The starting design is a helical minibinder of 67 residues, set against a DUF4269 domain-containing protein from Chloroflexota. All structures and binding outcomes here come from a computer model, and none has been measured.

Target sequence: MQHQAFNLNTLKNGTERQQAAYDAIVRIGVMQALRPYTPVLAGTIPLDVDIPGSDLDILCYAPDLDTFAAEAEQQYGHIPTFNAQTKPINGHATHLVRFQAFDFDFELFTQAIPVEQQNGYVHMLIEHRLLALFPQSREPIRNLKRGGLKTEPAFAHHFKLIGDPYIVLLQLARLDDADLLRRFTT

Starting design: MWEEIDEKEFDKALEFLVENGLSAEIVEELREMRSKLSGEEFFKVLAYYFFGRDDDAIEELYKYIKK

A model of the two together, with the target as the first chain:
Amino acid sequence: MQHQAFNLNTLKNGTERQQAAYDAIVRIGVMQALRPYTPVLAGTIPLDVDIPGSDLDILCYAPDLDTFAAEAEQQYGHIPTFNAQTKPINGHATHLVRFQAFDFDFELFTQAIPVEQQNGYVHMLIEHRLLALFPQSREPIRNLKRGGLKTEPAFAHHFKLIGDPYIVLLQLARLDDADLLRRFTT
Amino acid sequence: MWEEIDEKEFDKALEFLVENGLSAEIVEELREMRSKLSGEEFFKVLAYYFFGRDDDAIEELYKYIKK
């Protein structure tokens, strides 16, 4: 069973921006075309903390990145803004595909790691939990992003966490909701 | 791999980030955080705040401030 934040039906019935994102995803056919690679919608749009210019992020798993790269180019390489590269991210080879379609900047993020174990997935889960528990944090976090911060730093900054934002949010993910409420209520 | 960042190099990094869109309000908050971290730790926090985990972009900032 998928979490609500990762479910396309949530976008379909969400904000105007989320509904537009749903339509774009369906029209490029990415979830079906890349189905062997277990695509999962992630990032700020499904969380409803996006700002103008925010990407549509899709996380994929491929044991062989070259096979994924060939398939993605076959499907989307005709798009004039198509750009692909492989580089290490967090010590793992990562294939990045970017293109513009239907007023969205798509980013396909693929590693040889099952999606549920990717940092982007785990961060999205704790971010979703924090927004559910503290919905008043949504707009301040958007404002930090407008001020130049990336998403995880914006959450860490808002909740006054010191140190590497990407690590400290993973540490929070180990707390249950009662502990999170106790830590951040006041 | 990262040499210690002194105050002049730190100011150079912040100036670069402001020129590239980091708000002045966030700069002020980052200056408060500076005293709680070593220069190396703070450079990583500053870089992650603006670039996330984009190692290439972070390396370019580091090279720029060490010139």

The binder rests mainly on its second and third helices. Its S23, in the loop before helix 2, forms a backbone hydrogen bond with target G147. On helix 2, I26 lies against target L144, G147 and L149, while E29 hydrogen-bonds to target H157.

On helix 3, binder V45 covers target G163, Y48 leans on target D164, P165 and Y166, and Y49 sits among target L149, P153, H157 and P165. In the following loop, binder R53 reaches target N90, D164 and Y166.

Every substitution is in the binder. Each design is compared with the parent sequence, meaning the best one up to that point.

## Design 1: positions 29 and 56

Q: What does E29P/D56E do, with a proline in helix 2 and a longer acid in helix 4?

A: Predicted affinity falls. E29 hydrogen-bonds to target H157 and rests against it, whereas proline only grazes it. Position 56 has no lasting target contact with either acid. Binder I26 also loses target L144, and Y49 loses target P165.

Proline cannot replace the side-chain hydrogen bond and tends to distort helices, so it is the likelier cause, although the pair does not isolate it. The starting design remains the parent sequence.

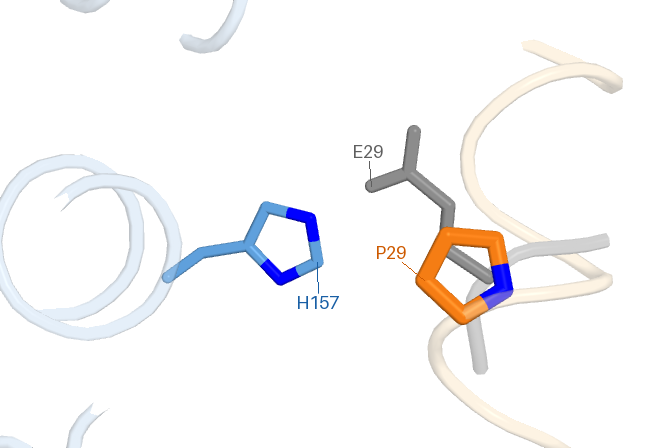
E29P beside target H157, with the old side chain in gray, the new one in orange and the target's residues in blue. Throughout, dashed lines are the polar contacts of just the one model drawn; some don't hold up in repeat predictions, and the text doesn't count them.

## Design 2: position 19

Q: How does the binder respond to E19K, a charge reversal in helix 1?

A: It is predicted to bind better. Neither glutamate nor lysine holds a contact with the target here, so the interface offers no direct explanation. The binder is rich in acidic residues, and a lysine may ease repulsion among them. E19K is carried forward.

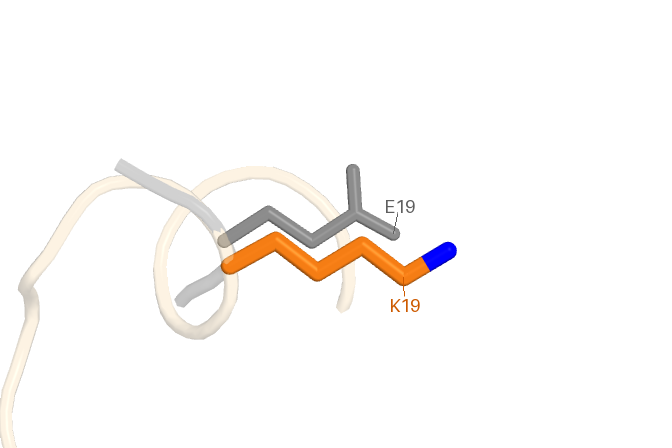
E19K, with no target residue near enough to be drawn.

## Design 3: position 53

Q: What follows from R53N, in the loop after helix 3?

A: Predicted binding is much weaker, and the model cannot place the binder with confidence. R53 forms a salt bridge with target D164, hydrogen-bonds to target N90 and lies against target Y166. Asparagine is neutral and far shorter, so it probably cannot link these separate parts of the target. R53 stays.

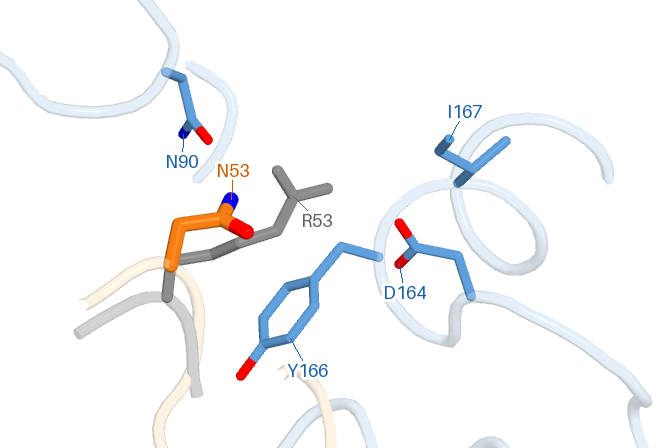
R53N, laid onto the parent's pose, with target N90, D164, Y166 and I167.

## Design 4: position 29

Q: What happens with E29R, which turns an acid on helix 2 into a base?

A: Computed binding goes down sharply, and no reliable pose emerges. The parent's glutamate hydrogen-bonds to target H157. Arginine is a donor rather than an acceptor, and it would bring positive charge near target K160. Together with the proline design, this suggests that the site prefers an acceptor that fits a helix. The parent sequence keeps E29.

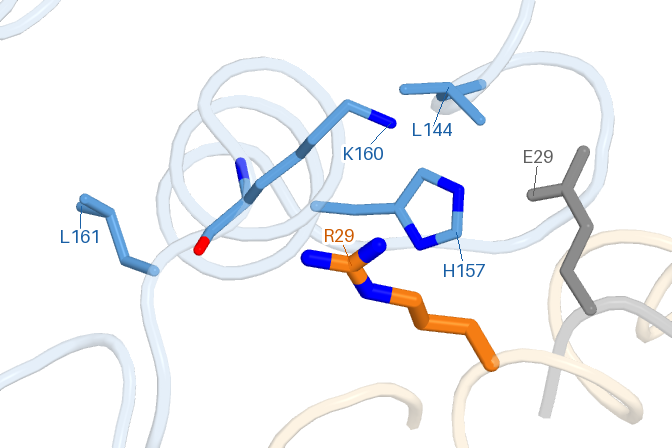
E29R with target L144, H157, K160 and L161.

## Design 5: positions 56 and 57

Q: How does D56E/A57L, a pair of neighbors in helix 4, compare with the parent sequence?

A: Predicted affinity rises. D56 has no stable partner on the target, but E56 forms a salt bridge with target K87. Position 57 stays out of the interface as either alanine or leucine. Nearby, binder D54 also pairs with K87, and R53 adds a backbone hydrogen bond and closer packing with target N90.

Glutamate's extra reach plausibly helps. Yet E56 made no such contact alongside E29P, and L57 may help position the helix, so the credit belongs to the pair. Both are kept.

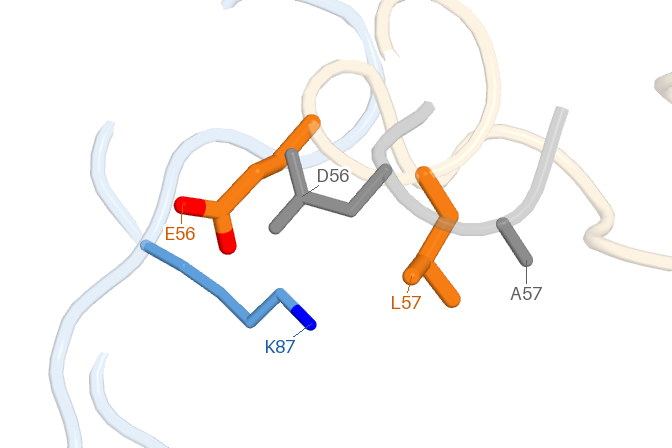
D56E/A57L with target K87.

## Design 6: positions 10 and 67

Q: What is the effect of F10L/K67Q, in helix 1 and at the C-terminus?

A: This design scores above the parent sequence. Neither position has a persistent target contact before or after, although binder D54 now settles against target I89. A small adjustment within the binder could be responsible, but the contacts do not show how, or which substitution matters. Both join the parent sequence.

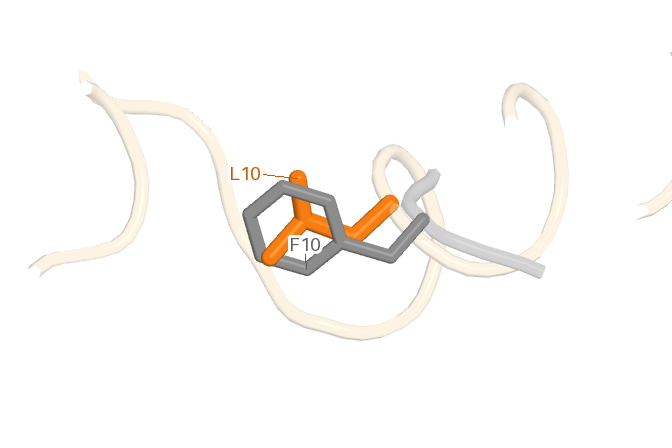
F10L, with no target residue within drawing range.

## Design 7: positions 23 and 55

Q: What comes of S23N/D55T, in the loop before helix 2 and at the start of helix 4?

A: The design is predicted to bind far worse. N23 keeps serine's backbone hydrogen bond and packing with target G147. The visible change is at position 55. In the parent sequence, D55 now nestles against target P88 and N90, forms a backbone hydrogen bond with P88, and hydrogen-bonds to the backbone of target N90 and G91.

T55 maintains none of this. Binder R53 also loses its backbone bond and packing with N90, and D54 leaves target I89. A carboxylate suits backbone NH groups, so its removal is the more likely cause. Neither substitution is kept.

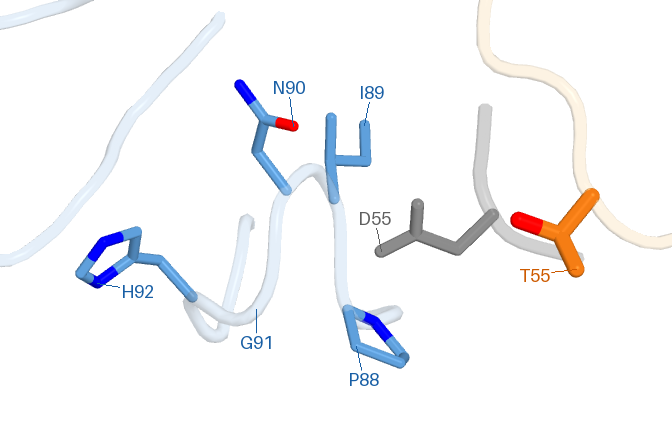
D55T with target P88, I89, N90, G91 and H92.

## Design 8: position 52

Q: What does G52V do in the loop between helices 3 and 4?

A: Predicted affinity falls steeply, leaving the binder's placement uncertain. G52 only brushes target K150 and Y166, so it has little direct contact to lose. Glycine does, however, allow tight turns and close approaches. A branched valine may crowd the target or bend the loop that carries R53. G52 is retained.

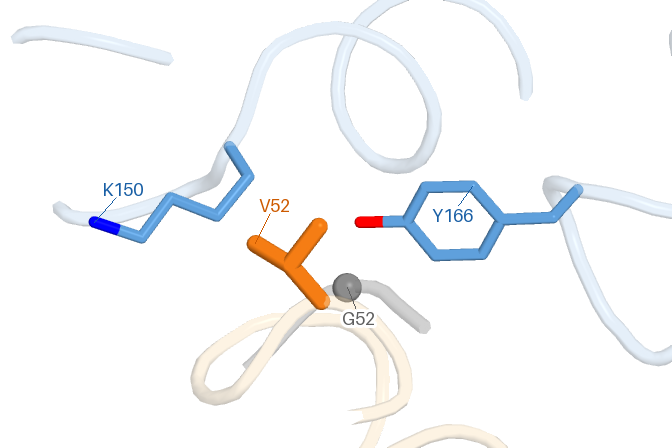
G52V with target K150 and Y166.

## Design 9: positions 48 and 56

Q: How does Y48F/E56W fare, removing a hydroxyl on helix 3 and adding a large ring on helix 4?

A: It scores below the parent sequence. F48 lies against target D164, P165 and Y166 just as tyrosine does. E56 rests on target K87 in the parent, whereas W56 makes only glancing contact with target P88. Binder D54 also loses target I89.

Removing an acid beside a lysine is a plausible cause, though a cost from the missing hydroxyl cannot be excluded. The parent sequence is unchanged.

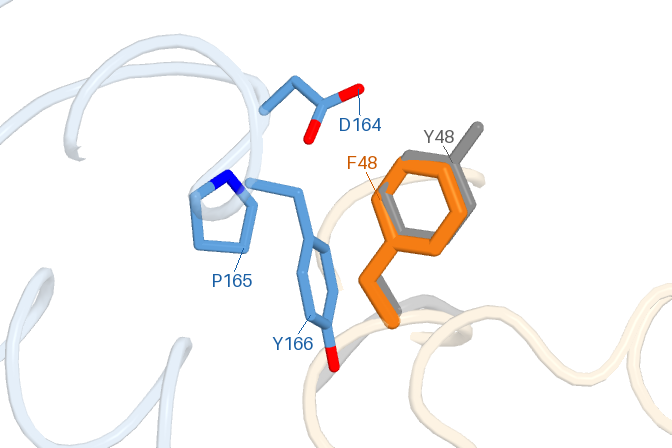
Y48F with target D164, P165 and Y166.

## Design 10: positions 22 and 55

Q: What results from L22F/D55N, with a ring in the loop before helix 2 and an amide on helix 4?

A: Computed binding goes down a long way. L22 skims target G147 and L149, while F22 lies against target G148. N55 fails to hold aspartate's contacts with target P88, N90 and G91. Binder M33 loses target I162, and R53 loses its backbone bond and packing with N90.

Asparagine is about the size of aspartate, which suggests that charge matters at position 55, though F22 may contribute to the loss. Both substitutions are dropped.

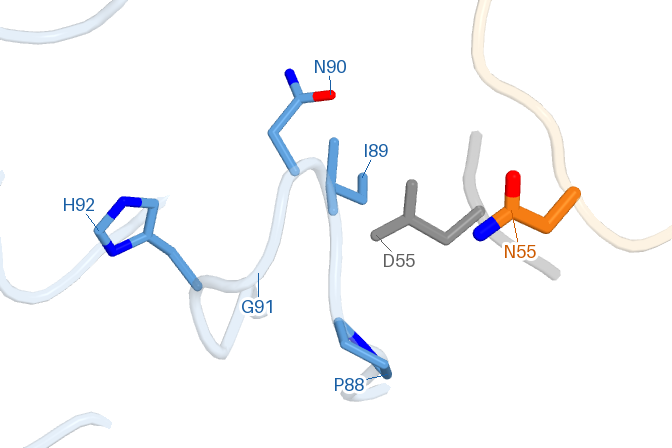
D55N with target P88, I89, N90, G91 and H92.

## Design 11: position 36

Q: What does the charge reversal K36E do at the end of helix 2?

A: Predicted binding is about the same. K36 rests against target I162, and glutamate scarcely reaches it. This contact with a nonpolar side chain appears to contribute little, and neither charge seems preferred. The parent sequence keeps K36.

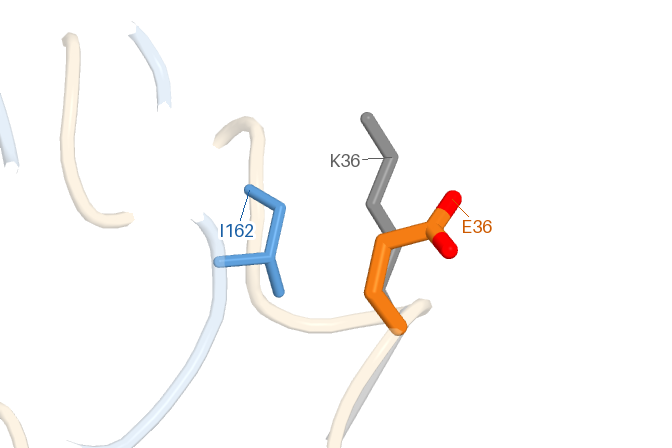
K36E with target I162.

## Design 12: position 55

Q: What happens when D55E lengthens the acid at the start of helix 4?

A: Predicted binding is weaker. E55 retains only faint contact with target P88, N90 and G91, where aspartate is held by hydrogen bonds. Binder D54 slips off target I89, and E56 off target K87.

This single substitution preserves the charge, so length evidently matters too. The extra methylene probably misplaces the carboxylate and pushes the neighboring residues away. D55 remains.

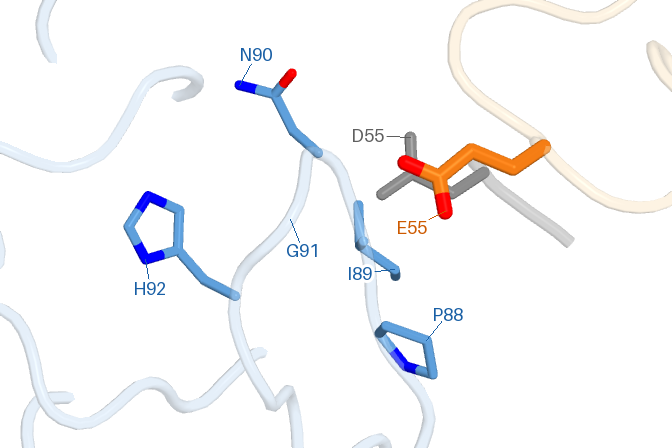
D55E with target P88, I89, N90, G91 and H92.

## Design 13: position 16

Q: How does F16Y, which adds a hydroxyl in helix 1, affect the design?

A: Computed binding goes up. Neither ring is in steady contact with the target, but binder L30 on helix 2 now rests against target H157. The effect is presumably indirect, perhaps a small shift in how the binder's helices fit together. F16Y enters the parent sequence.

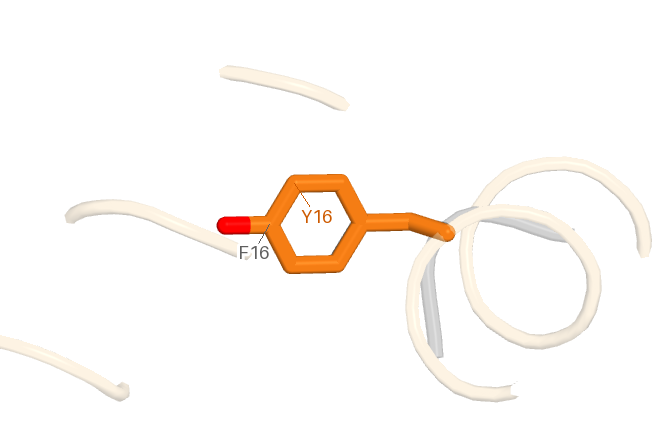
F16Y, with no target residue close enough to appear.

## Design 14: position 50

Q: What is the outcome of F50N, near the end of helix 3?

A: The design is predicted to bind worse. F50 covers target G148, whereas asparagine makes only marginal contact with target G148 and K150. Binder L30 also loses target H157. Glycine leaves the target's backbone exposed, and a broad ring probably covers it better than a small polar group can. F50 stays.

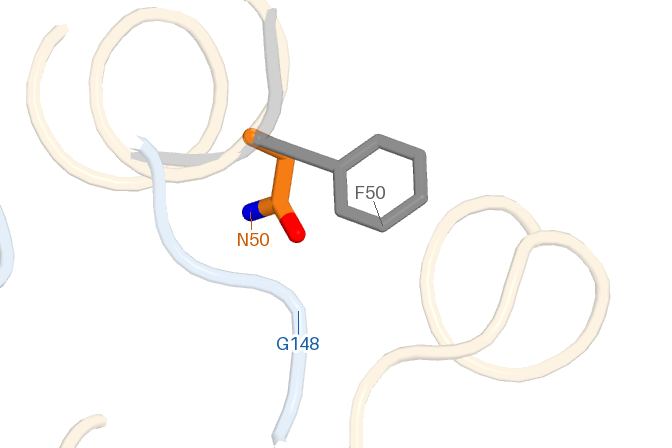
F50N with target G148.

## Design 15: positions 37 and 55

Q: What does L37W/D55E do, enlarging a residue in the loop after helix 2 and the acid on helix 4?

A: It scores far below the parent sequence. L37 lightly touches target I162, and tryptophan does no more than graze target I162 and G163. E55 has no lasting hold on target P88, N90 or G91. Binder L30, M33 and V45 lose target H157, I162 and G163, respectively.

D55E alone cost less, so the bulky W37 may add to the loss by displacing its neighbors, although the parent has since gained F16Y. Neither substitution is carried forward.

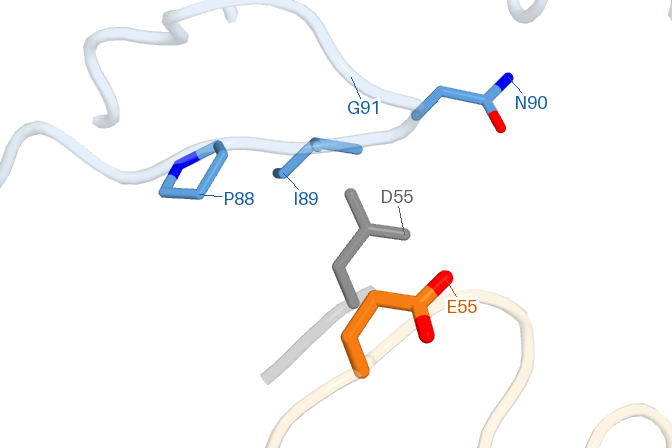
D55E with target P88, I89, N90 and G91.

## Design 16: positions 49 and 54

Q: What follows from Y49K/D54W, in helix 3 and the loop after it?

A: Predicted affinity drops greatly, and the model finds no dependable binding arrangement. In the parent sequence, Y49 fits among target L149, P153, H157 and P165, hydrogen-bonds to H157 and makes a backbone hydrogen bond with target K150. D54 forms a salt bridge with target K87 and lies against target I89.

Lysine would put a charge into a largely nonpolar site, and tryptophan cannot form the salt bridge. Either could explain the result, and both are set aside.

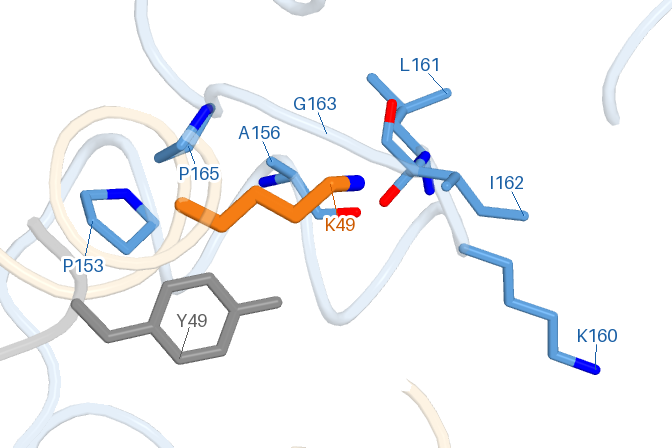
Y49K, laid onto the parent's pose, with target P153, A156, K160, L161, I162, G163 and P165.

## The final design

The best overall is design 13, which carries F10L/F16Y/E19K/D56E/A57L/K67Q. It is predicted to bind far better than the starting design, and its modelled interface is confident. Of the substituted residues, only E56 holds contact with the target, resting on K87 and P88.

Final sequence: MWEEIDEKELDKALEYLVKNGLSAEIVEELREMRSKLSGEEFFKVLAYYFFGRDDELIEELYKYIKQ

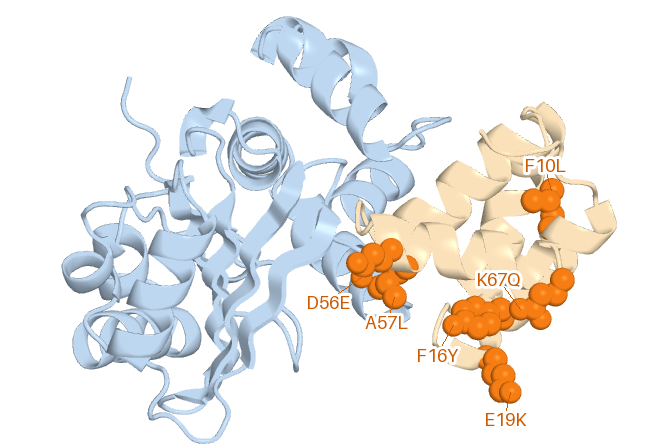
The final complex, with the target in pale blue, the binder in pale orange and the side chains that differ from the start as orange spheres.

## What this target wants

The predictions favor nonpolar cover across the target surface from L144 to Y166. Binder I26, L30, M33 and V45 supply aliphatic side chains, and Y48, Y49 and F50 supply rings. Hydrogen bonds from E29 and Y49 to target H157, and from the S23 backbone to target G147, accompany that packing.

They also favor a precisely shaped, charged segment from binder position 52 to 56. It needs glycine at 52, a long basic side chain at 53 for target D164 and N90, and acids at 54 and 56 near target K87. At 55, aspartate suits the backbone of target N90 and G91, and every design that replaces it scores lower.

The predictions argue against arginine or proline at 29, a small polar residue at 50, branching at 52 and a short neutral residue at 53. Lysine at 49 and tryptophan at 37, 54 or 56 also look unfavorable, though each appears only in a pair. With the interface residues preserved, positions away from the target, especially in helix 1, can still raise predicted affinity.